# Shaping a nanobody against hydroxyacylglutathione hydrolase

The target is hydroxyacylglutathione hydrolase from Clostridia: MNVETFAVGIMPTNCYVLTDDSGLGLIVDPAAPSQKLSERIDDFAEGQIKYILLTHGHFDHIGYADELRKKTGAKIVIYKGEEKFLHNSGLNLSSFMGGLKTEPFNADIIVSDGEEIPFGENKIKVLYTPGHTSGSCCYMIDDILFTGDTLMTGSMGRTDFPTGNYNDILQSLKRLKNLDGNYRVYCGHGPATMLEHERKTNPCM

The starting nanobody, numbered sequentially like the target: QVQLQESGGGLVQPGGSLRLSCAASGTLASIDFAGWYRQAPGKERELVASINIFGTTYYAESVEGRFTISRDNVKNTLYLQMNSLKPEDTAMYYCRDLFSTSWGQGTQVTVSS

A model of the two together, with the target as the first chain:
Amino acid sequence: MNVETFAVGIMPTNCYVLTDDSGLGLIVDPAAPSQKLSERIDDFAEGQIKYILLTHGHFDHIGYADELRKKTGAKIVIYKGEEKFLHNSGLNLSSFMGGLKTEPFNADIIVSDGEEIPFGENKIKVLYTPGHTSGSCCYMIDDILFTGDTLMTGSMGRTDFPTGNYNDILQSLKRLKNLDGNYRVYCGHGPATMLEHERKTNPCM
Amino acid sequence: QVQLQESGGGLVQPGGSLRLSCAASGTLASIDFAGWYRQAPGKERELVASINIFGTTYYAESVEGRFTISRDNVKNTLYLQMNSLKPEDTAMYYCRDLFSTSWGQGTQVTVSS
Repeated sequence: MNVETFAVGIMPTNCYVLTDDSGLGLIVDPAAPSQKLSERIDDFAEGQIKYILLTHGHFDHIGYADELRKKTGAKIVIYKGEEKFLHNSGLNLSSFMGGLKTEPFNADIIVSDGEEIPFGENKIKVLYTPGHTSGSCCYMIDDILFTGDTLMTGSMGRTDFPTGNYNDILQSLKRLKNLDGNYRVYCGHGPATMLEHERKTNPCM
Repeated sequence: QVQLQESGGGLVQPGGSLRLSCAASGTLASIDFAGWYRQAPGKERELVASINIFGTTYYAESVEGRFTISRDNVKNTLYLQMNSLKPEDTAMYYCRDLFSTSWGQGTQVTVSS
């Protein structure tokens, strides 16, 4: 599986495009359009982009999701309870950032902890990792882990926004630390890392 | 509470350069997302550039390739290097934590012959 990173939006946020060996695609946290992201998405054949995975509902992770769904037919996936962010500018923080237009929308697939979603000959496993928001999750596929704003390289997500909880994020990081094996970690912001590296060096783990 | 103070504005000819400074009263490294906004007369404030704690930057389309944001955590200073200035860049410039609720006094940039 191949992961490509597009830093998009005003933060910026890492939008990921994952392609399996058969040419099926999924997109993680499409915060904003960009020329490079649009050109990459246009390379997929019709119907080949299956999912838009949202790690959480903040504006800087969801901002292009509805438009991208309309363009590609991909299904929007979000964790149970976090879908309320898609309709609430105070929860998704767009009320601080009035320049971005985040029109309300619905997700297509609401997931819960441990749920598996088919993706070609692979499966996407959902890991509930609250703390940055109450409905934050990670997506695990093969040896790849999309951690959003829960685990970031050398750090963790802040917990002082609505629905944030410090004790929850510490428990979530402990859960990630205790996973079997090593994973390529793709964060919401900043560089990619390895889970084993973070186990040894991240002061929050 | 970190306070940010803008400086370095002035009058410059089209095609000229200016470097704006934003001095932090506390530790700049504690600000996860910092940026420069501008407000031209009769217009809304707009974000022109930002930088996160990892050093990753954003630029508005109107300034991309001409402006460079940077931070110096040792000097506790955020910078905006503005090159190839145009009359359309004339505005009051503000630096800010992107999640702050307050604005400083700003520094005026005027691009005129």

Every structure and outcome here comes from prediction, and none from measurement.

## Contacts across the CDRs

The first mutant combines D32T, Y58R and T101L. In the starting binder, D32 forms a salt bridge with target R158, Y58 lies against target G9 and I10, and T101 touches target F96. The mutant is predicted to be a far poorer binder, with no reliable placement on the target. Losing a charge pair and an aromatic contact could both hurt, but the effects can't be separated.

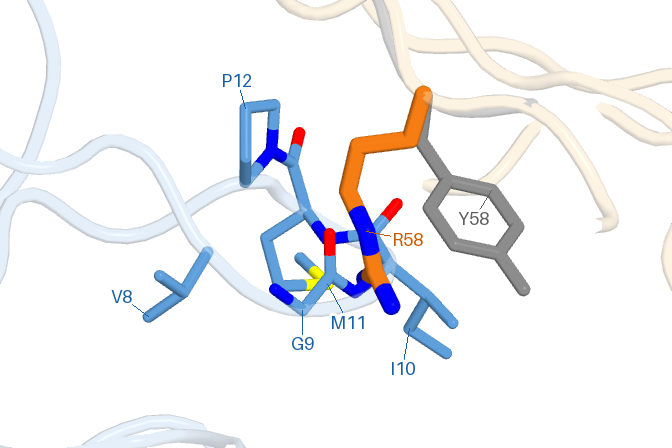
Y58R overlaid on the earlier pose beside target G9 and I10, with the old side chain gray, the new one orange and target residues blue. Each close-up shows one of several predicted models, with close polar atoms joined by dashes; the text counts only contacts that most of the models share.

Next come F33I, F54Y and Y58W. Binder F33 rests on target M11, F54 on target H189, G190 and P191, and Y58 on target G9 and I10. With these mutations, predicted binding goes up, making this the best design so far. All those contacts survive, and Y54 adds a hydrogen bond to the backbone of target T153. Its hydroxyl may help, as may the broader ring of W58, though neither is tested alone.

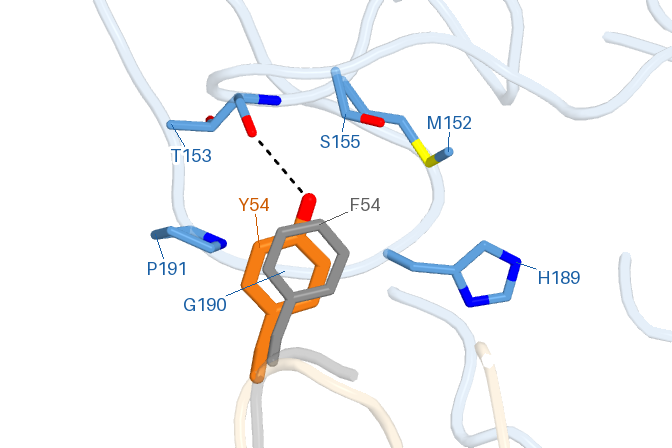
F54Y beside target T153, H189, G190 and P191.

I33F alone restores the original ring where isoleucine touches target M11. This seems to leave complex formation about the same, so I33 stays. F33 reaches target H189 as well as M11, and binder L98 now meets M11. Either hydrophobic side chain apparently serves here.

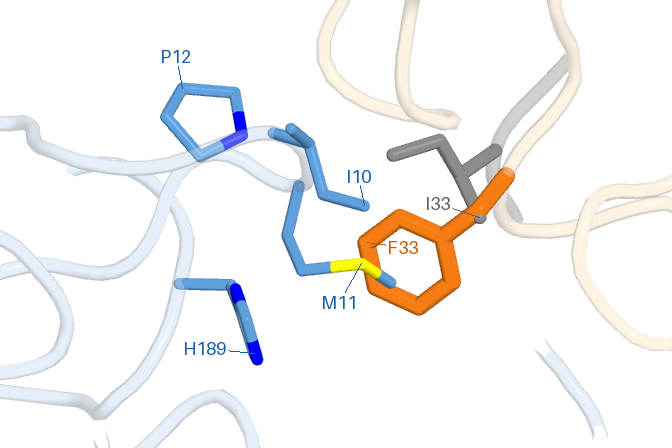
I33F beside target M11 and H189.

Consider T56Y, which replaces a small CDR2 residue resting on target P12. Predicted affinity is lowered relative to the best design so far. Y56 touches target M11 and P12 and hydrogen bonds to the G9 backbone, but the binder shifts. Despite gains elsewhere, binder L47 and S50 lose their packing and backbone hydrogen bond with target I10, and binder Y54 leaves target H189. In this setting, the ring seems to cost more than it adds.

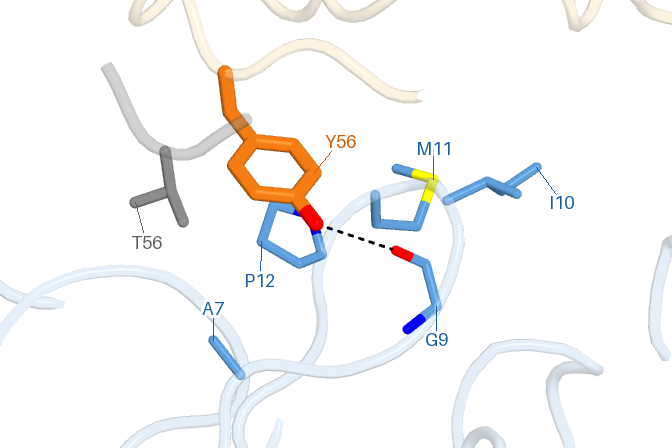
T56Y beside target G9, M11 and P12.

## CDR2 and the CDR3 hydrophobic patch

Another mutant carries Y54F, T56I and F99Y. Binder Y54 holds the target's T153 backbone and H189–P191 stretch, T56 touches target P12, and F99 nestles among target M11, M97 and F161. The mutant is predicted to bind far more weakly than the best design so far. The pose moves: F54 has no lasting contact, I56 only grazes P12, and binder L47 and S50 release target I10. Y99 still packs, trading target M97 for L93 and R158, so the damage can't be pinned on it.

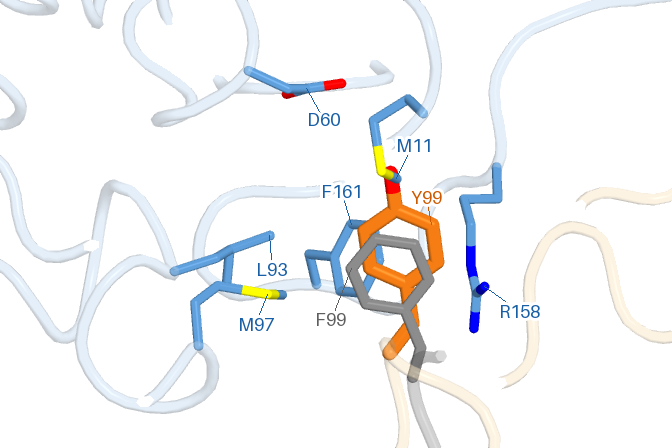
F99Y among target M11, L93, M97, R158 and F161.

Y54F returns with W58Y and F99L, changing the binder's contacts with target T153, with G9 and I10, and with M11, M97 and F161, respectively. The prediction is a much poorer binder, without a dependable pose. The starting design docks with F54 and Y58, which casts suspicion on the smaller L99, although position 33 also differs.

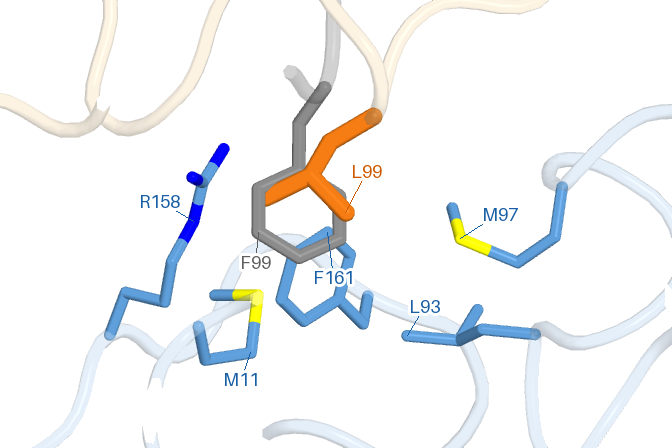
F99L near target M11, M97 and F161.

S50L, W58M and F99D alter the binder's hydrogen bond to the target I10 backbone, its ring against target G9 and I10, and its ring in the target's M11 patch. Applied together, they send predicted binding sharply down, and no convincing complex emerges. Leucine has no hydroxyl to offer, and aspartate would put a charge among greasy side chains, so several explanations are plausible.

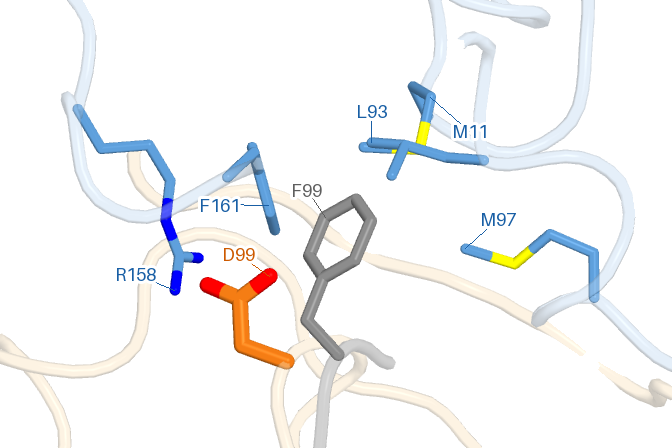
F99D overlaid on the earlier pose near target M11, M97 and F161.

Now take N52I, Y54N and L98F. Binder N52 only brushes target M11 and P12, and L98 brushes target I10 and M97, while Y54 sits against target H189–P191. The combination seems to strongly disfavor complex formation, leaving the pose unresolved. Asparagine probably can't replace tyrosine's flat surface and reach, and the other mutations might crowd the interface.

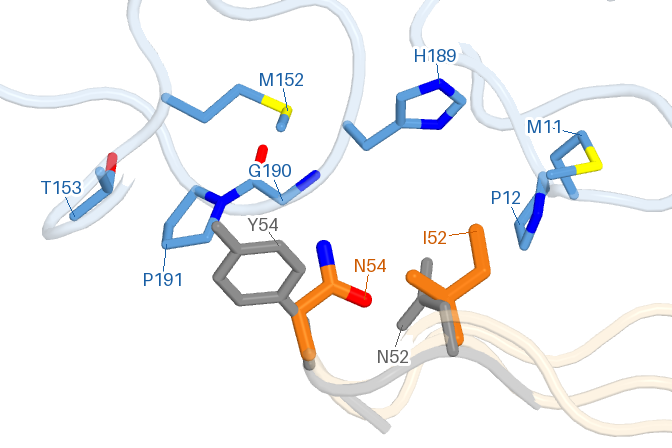
Y54N and N52I overlaid on the earlier pose near target M11, P12, T153 and H189–P191.

## Around target P12

Consider I33F, I53T and T56Y together. Binder I33 touches target M11, I53 has no consistent partner, and T56 touches target P12. Predicted affinity is raised, and all three mutations carry forward. F33 adds target H189, while Y56 now lies across target P12, G190 and P191. Binder Y54 also packs against target T153, and F99 against target F59.

Alone, I33F was neutral and T56Y unfavorable, so the tyrosine's effect appears to depend on its surroundings. T53 has no lasting target contact. It might influence the loop's shape, but its role isn't isolated.

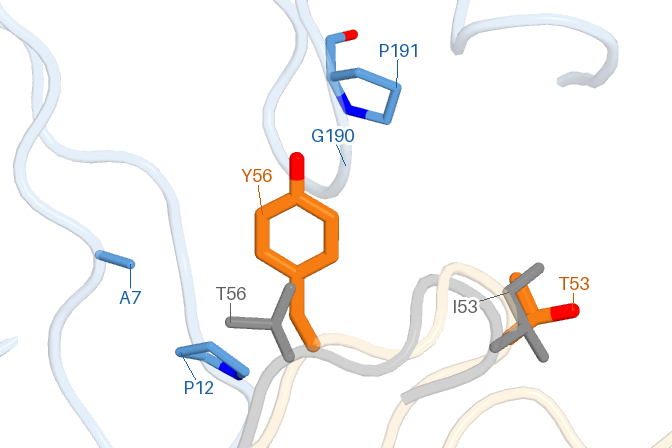
T56Y and I53T with target P12, G190 and P191.

The next mutant has Y56R, T57D and F99T. Binder Y56 covers target P12, G190 and P191, T57 skims P12, and F99 contacts target M11, F59, M97 and F161. It is expected to bind far more weakly than the best design so far, and its position is uncertain. Small, polar threonine would likely leave the hydrophobic patch underfilled, though the new CDR2 charges may also matter.

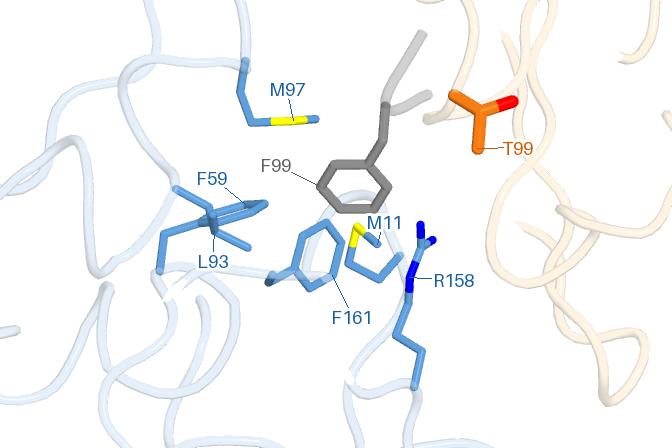
F99T overlaid on the earlier pose near target M11, F59, M97 and F161.

D32T, Y54L and Y56M replace the binder's partner for target R158 and the tyrosines that meet at target G190 and P191. They are predicted to leave a far poorer binder, with no trustworthy docking. Hydrophobicity alone may not substitute for the rings, and the salt bridge and the hydrogen bond to target T153 lose their side chains too.

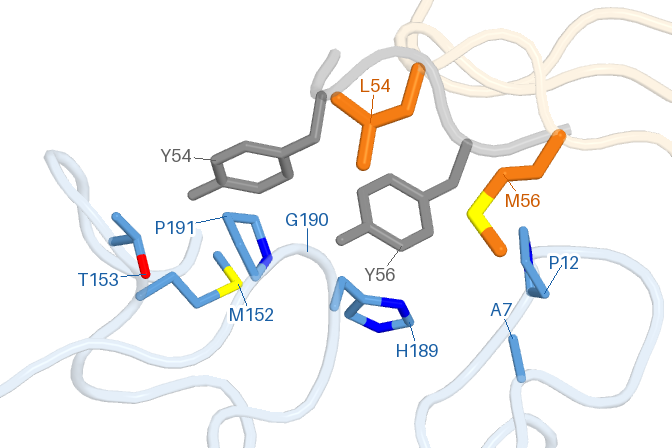
Y54L and Y56M near target P12, T153, G190 and P191.

D32N, Y56W and T57G revisit the salt bridge to target R158 and the binder residues over target P12. With them, predicted binding stays roughly flat, and none is kept. N32 hardly reaches R158, W56 extends to target A7, and G57 still skims P12. Extra packing may offset the lost charge pair, or neither may matter much.

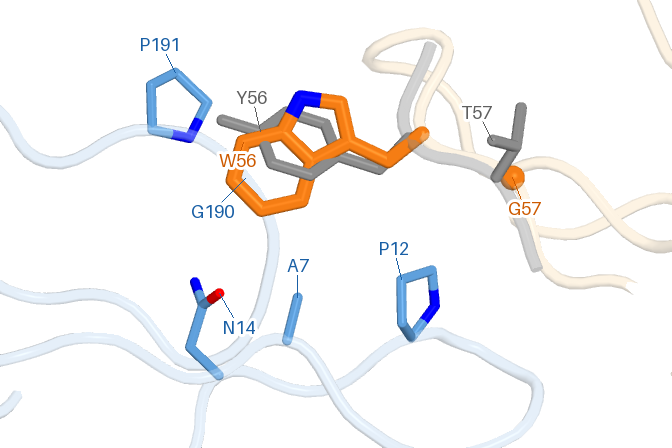
Y56W and T57G near target A7, P12, G190 and P191.

Y56Q alone replaces the binder ring lying on target P12, G190 and P191. It seems to favor complex formation, and becomes the best design so far. Q56 keeps the P12 contact and hydrogen bonds to target N14 and the G190 backbone, while binder L98 settles against target M11 and M97. Glutamine's long, flexible amide likely satisfies polar groups that the rings did not.

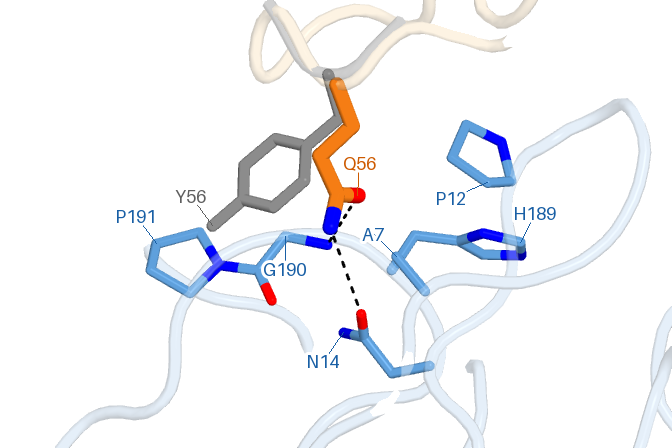
Y56Q beside target P12, N14 and G190.

## The M11 patch and its neighbors

Consider F33V, N52W and F99E. Binder F33 contacts target M11 and H189, N52 lightly touches those and P12, and F99 is surrounded by target M11, F59, L93, F96, M97 and F161. Modelled affinity is greatly lowered, with no credible pose. Burying glutamate there would probably be costly, and the bulk of W52 could add to the trouble.

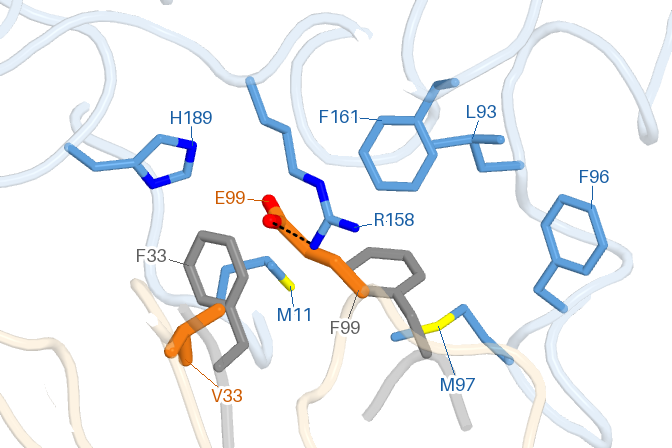
F99E and F33V near target M11, F96, M97, F161 and H189.

A34L, T53I and Q56S change two binder residues without lasting target contacts, plus the glutamine bonded to target N14 and G190. This mutant is predicted to bind much more weakly than the best design so far. S56 keeps only target P12, and binder Y54 stops packing on target T153. Serine is probably too short for glutamine's hydrogen bonds. L34 and I53 remain out of steady contact, so any effect of theirs would be indirect.

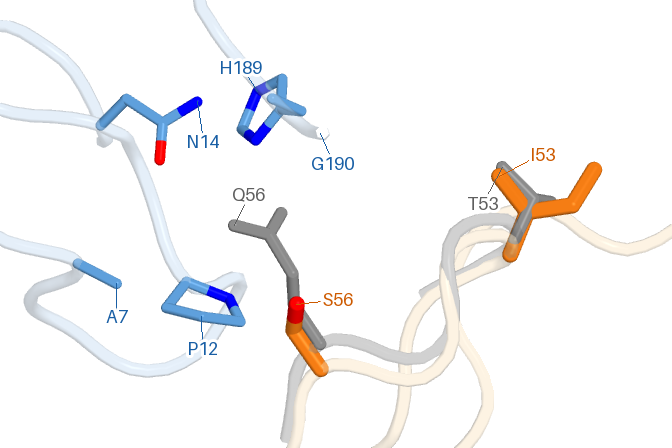
Q56S and T53I with target P12, N14 and G190.

D32N, Q56T and W58Y alter the binder's links to target R158, to N14 and G190, and to G9 and I10. Together they are predicted to give a far poorer binder, which finds no settled pose. Each replacement residue has appeared in a design that docks, so weakening several contacts at once is a plausible cause.

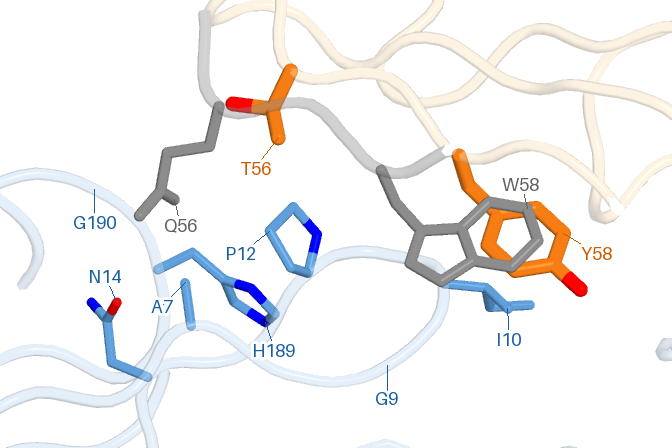
Q56T and W58Y near target G9, I10, N14 and G190.

## What the target wants

The best design overall is the Y56Q mutant: QVQLQESGGGLVQPGGSLRLSCAASGTLASIDFAGWYRQAPGKERELVASINTYGQTWYAESVEGRFTISRDNVKNTLYLQMNSLKPEDTAMYYCRDLFSTSWGQGTQVTVSS

It differs from the start by I53T, F54Y, T56Q and Y58W, and is predicted to bind far better, with a confidently modelled interface.

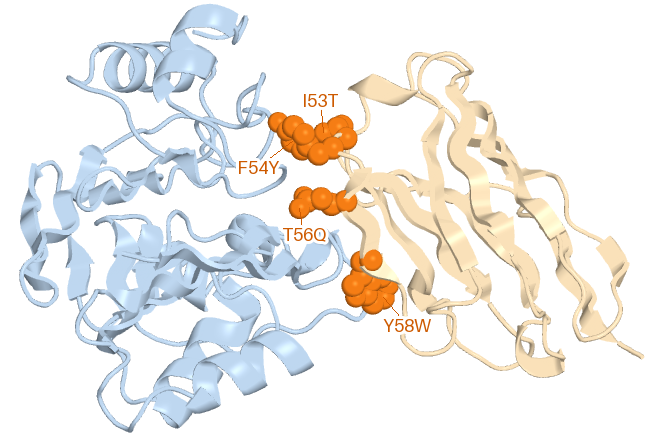
The final complex, with the target pale blue, the binder pale orange and side chains that differ from the start as orange spheres.

The predictions favor a hydrophobic center around target M11: phenylalanine at binder 99, supported by L98 and by phenylalanine or isoleucine at 33. Beside it, they favor binder L47, S50's hydroxyl and W58's broad ring along target G9 and I10. They also favor tyrosine at 54, which packs on target H189–P191 while bonding to the T153 backbone, and glutamine at 56, reaching target N14 and G190. Binder D32 pairs with target R158, though one mutant does about as well without that bridge.

The predictions argue against smaller, polar or charged residues at binder 99, replacing Y54, shortening Q56, and changes that pull the binder off target I10. Most of these warnings come from combined mutations, so the clearest support at a single position is for glutamine over tyrosine at 56.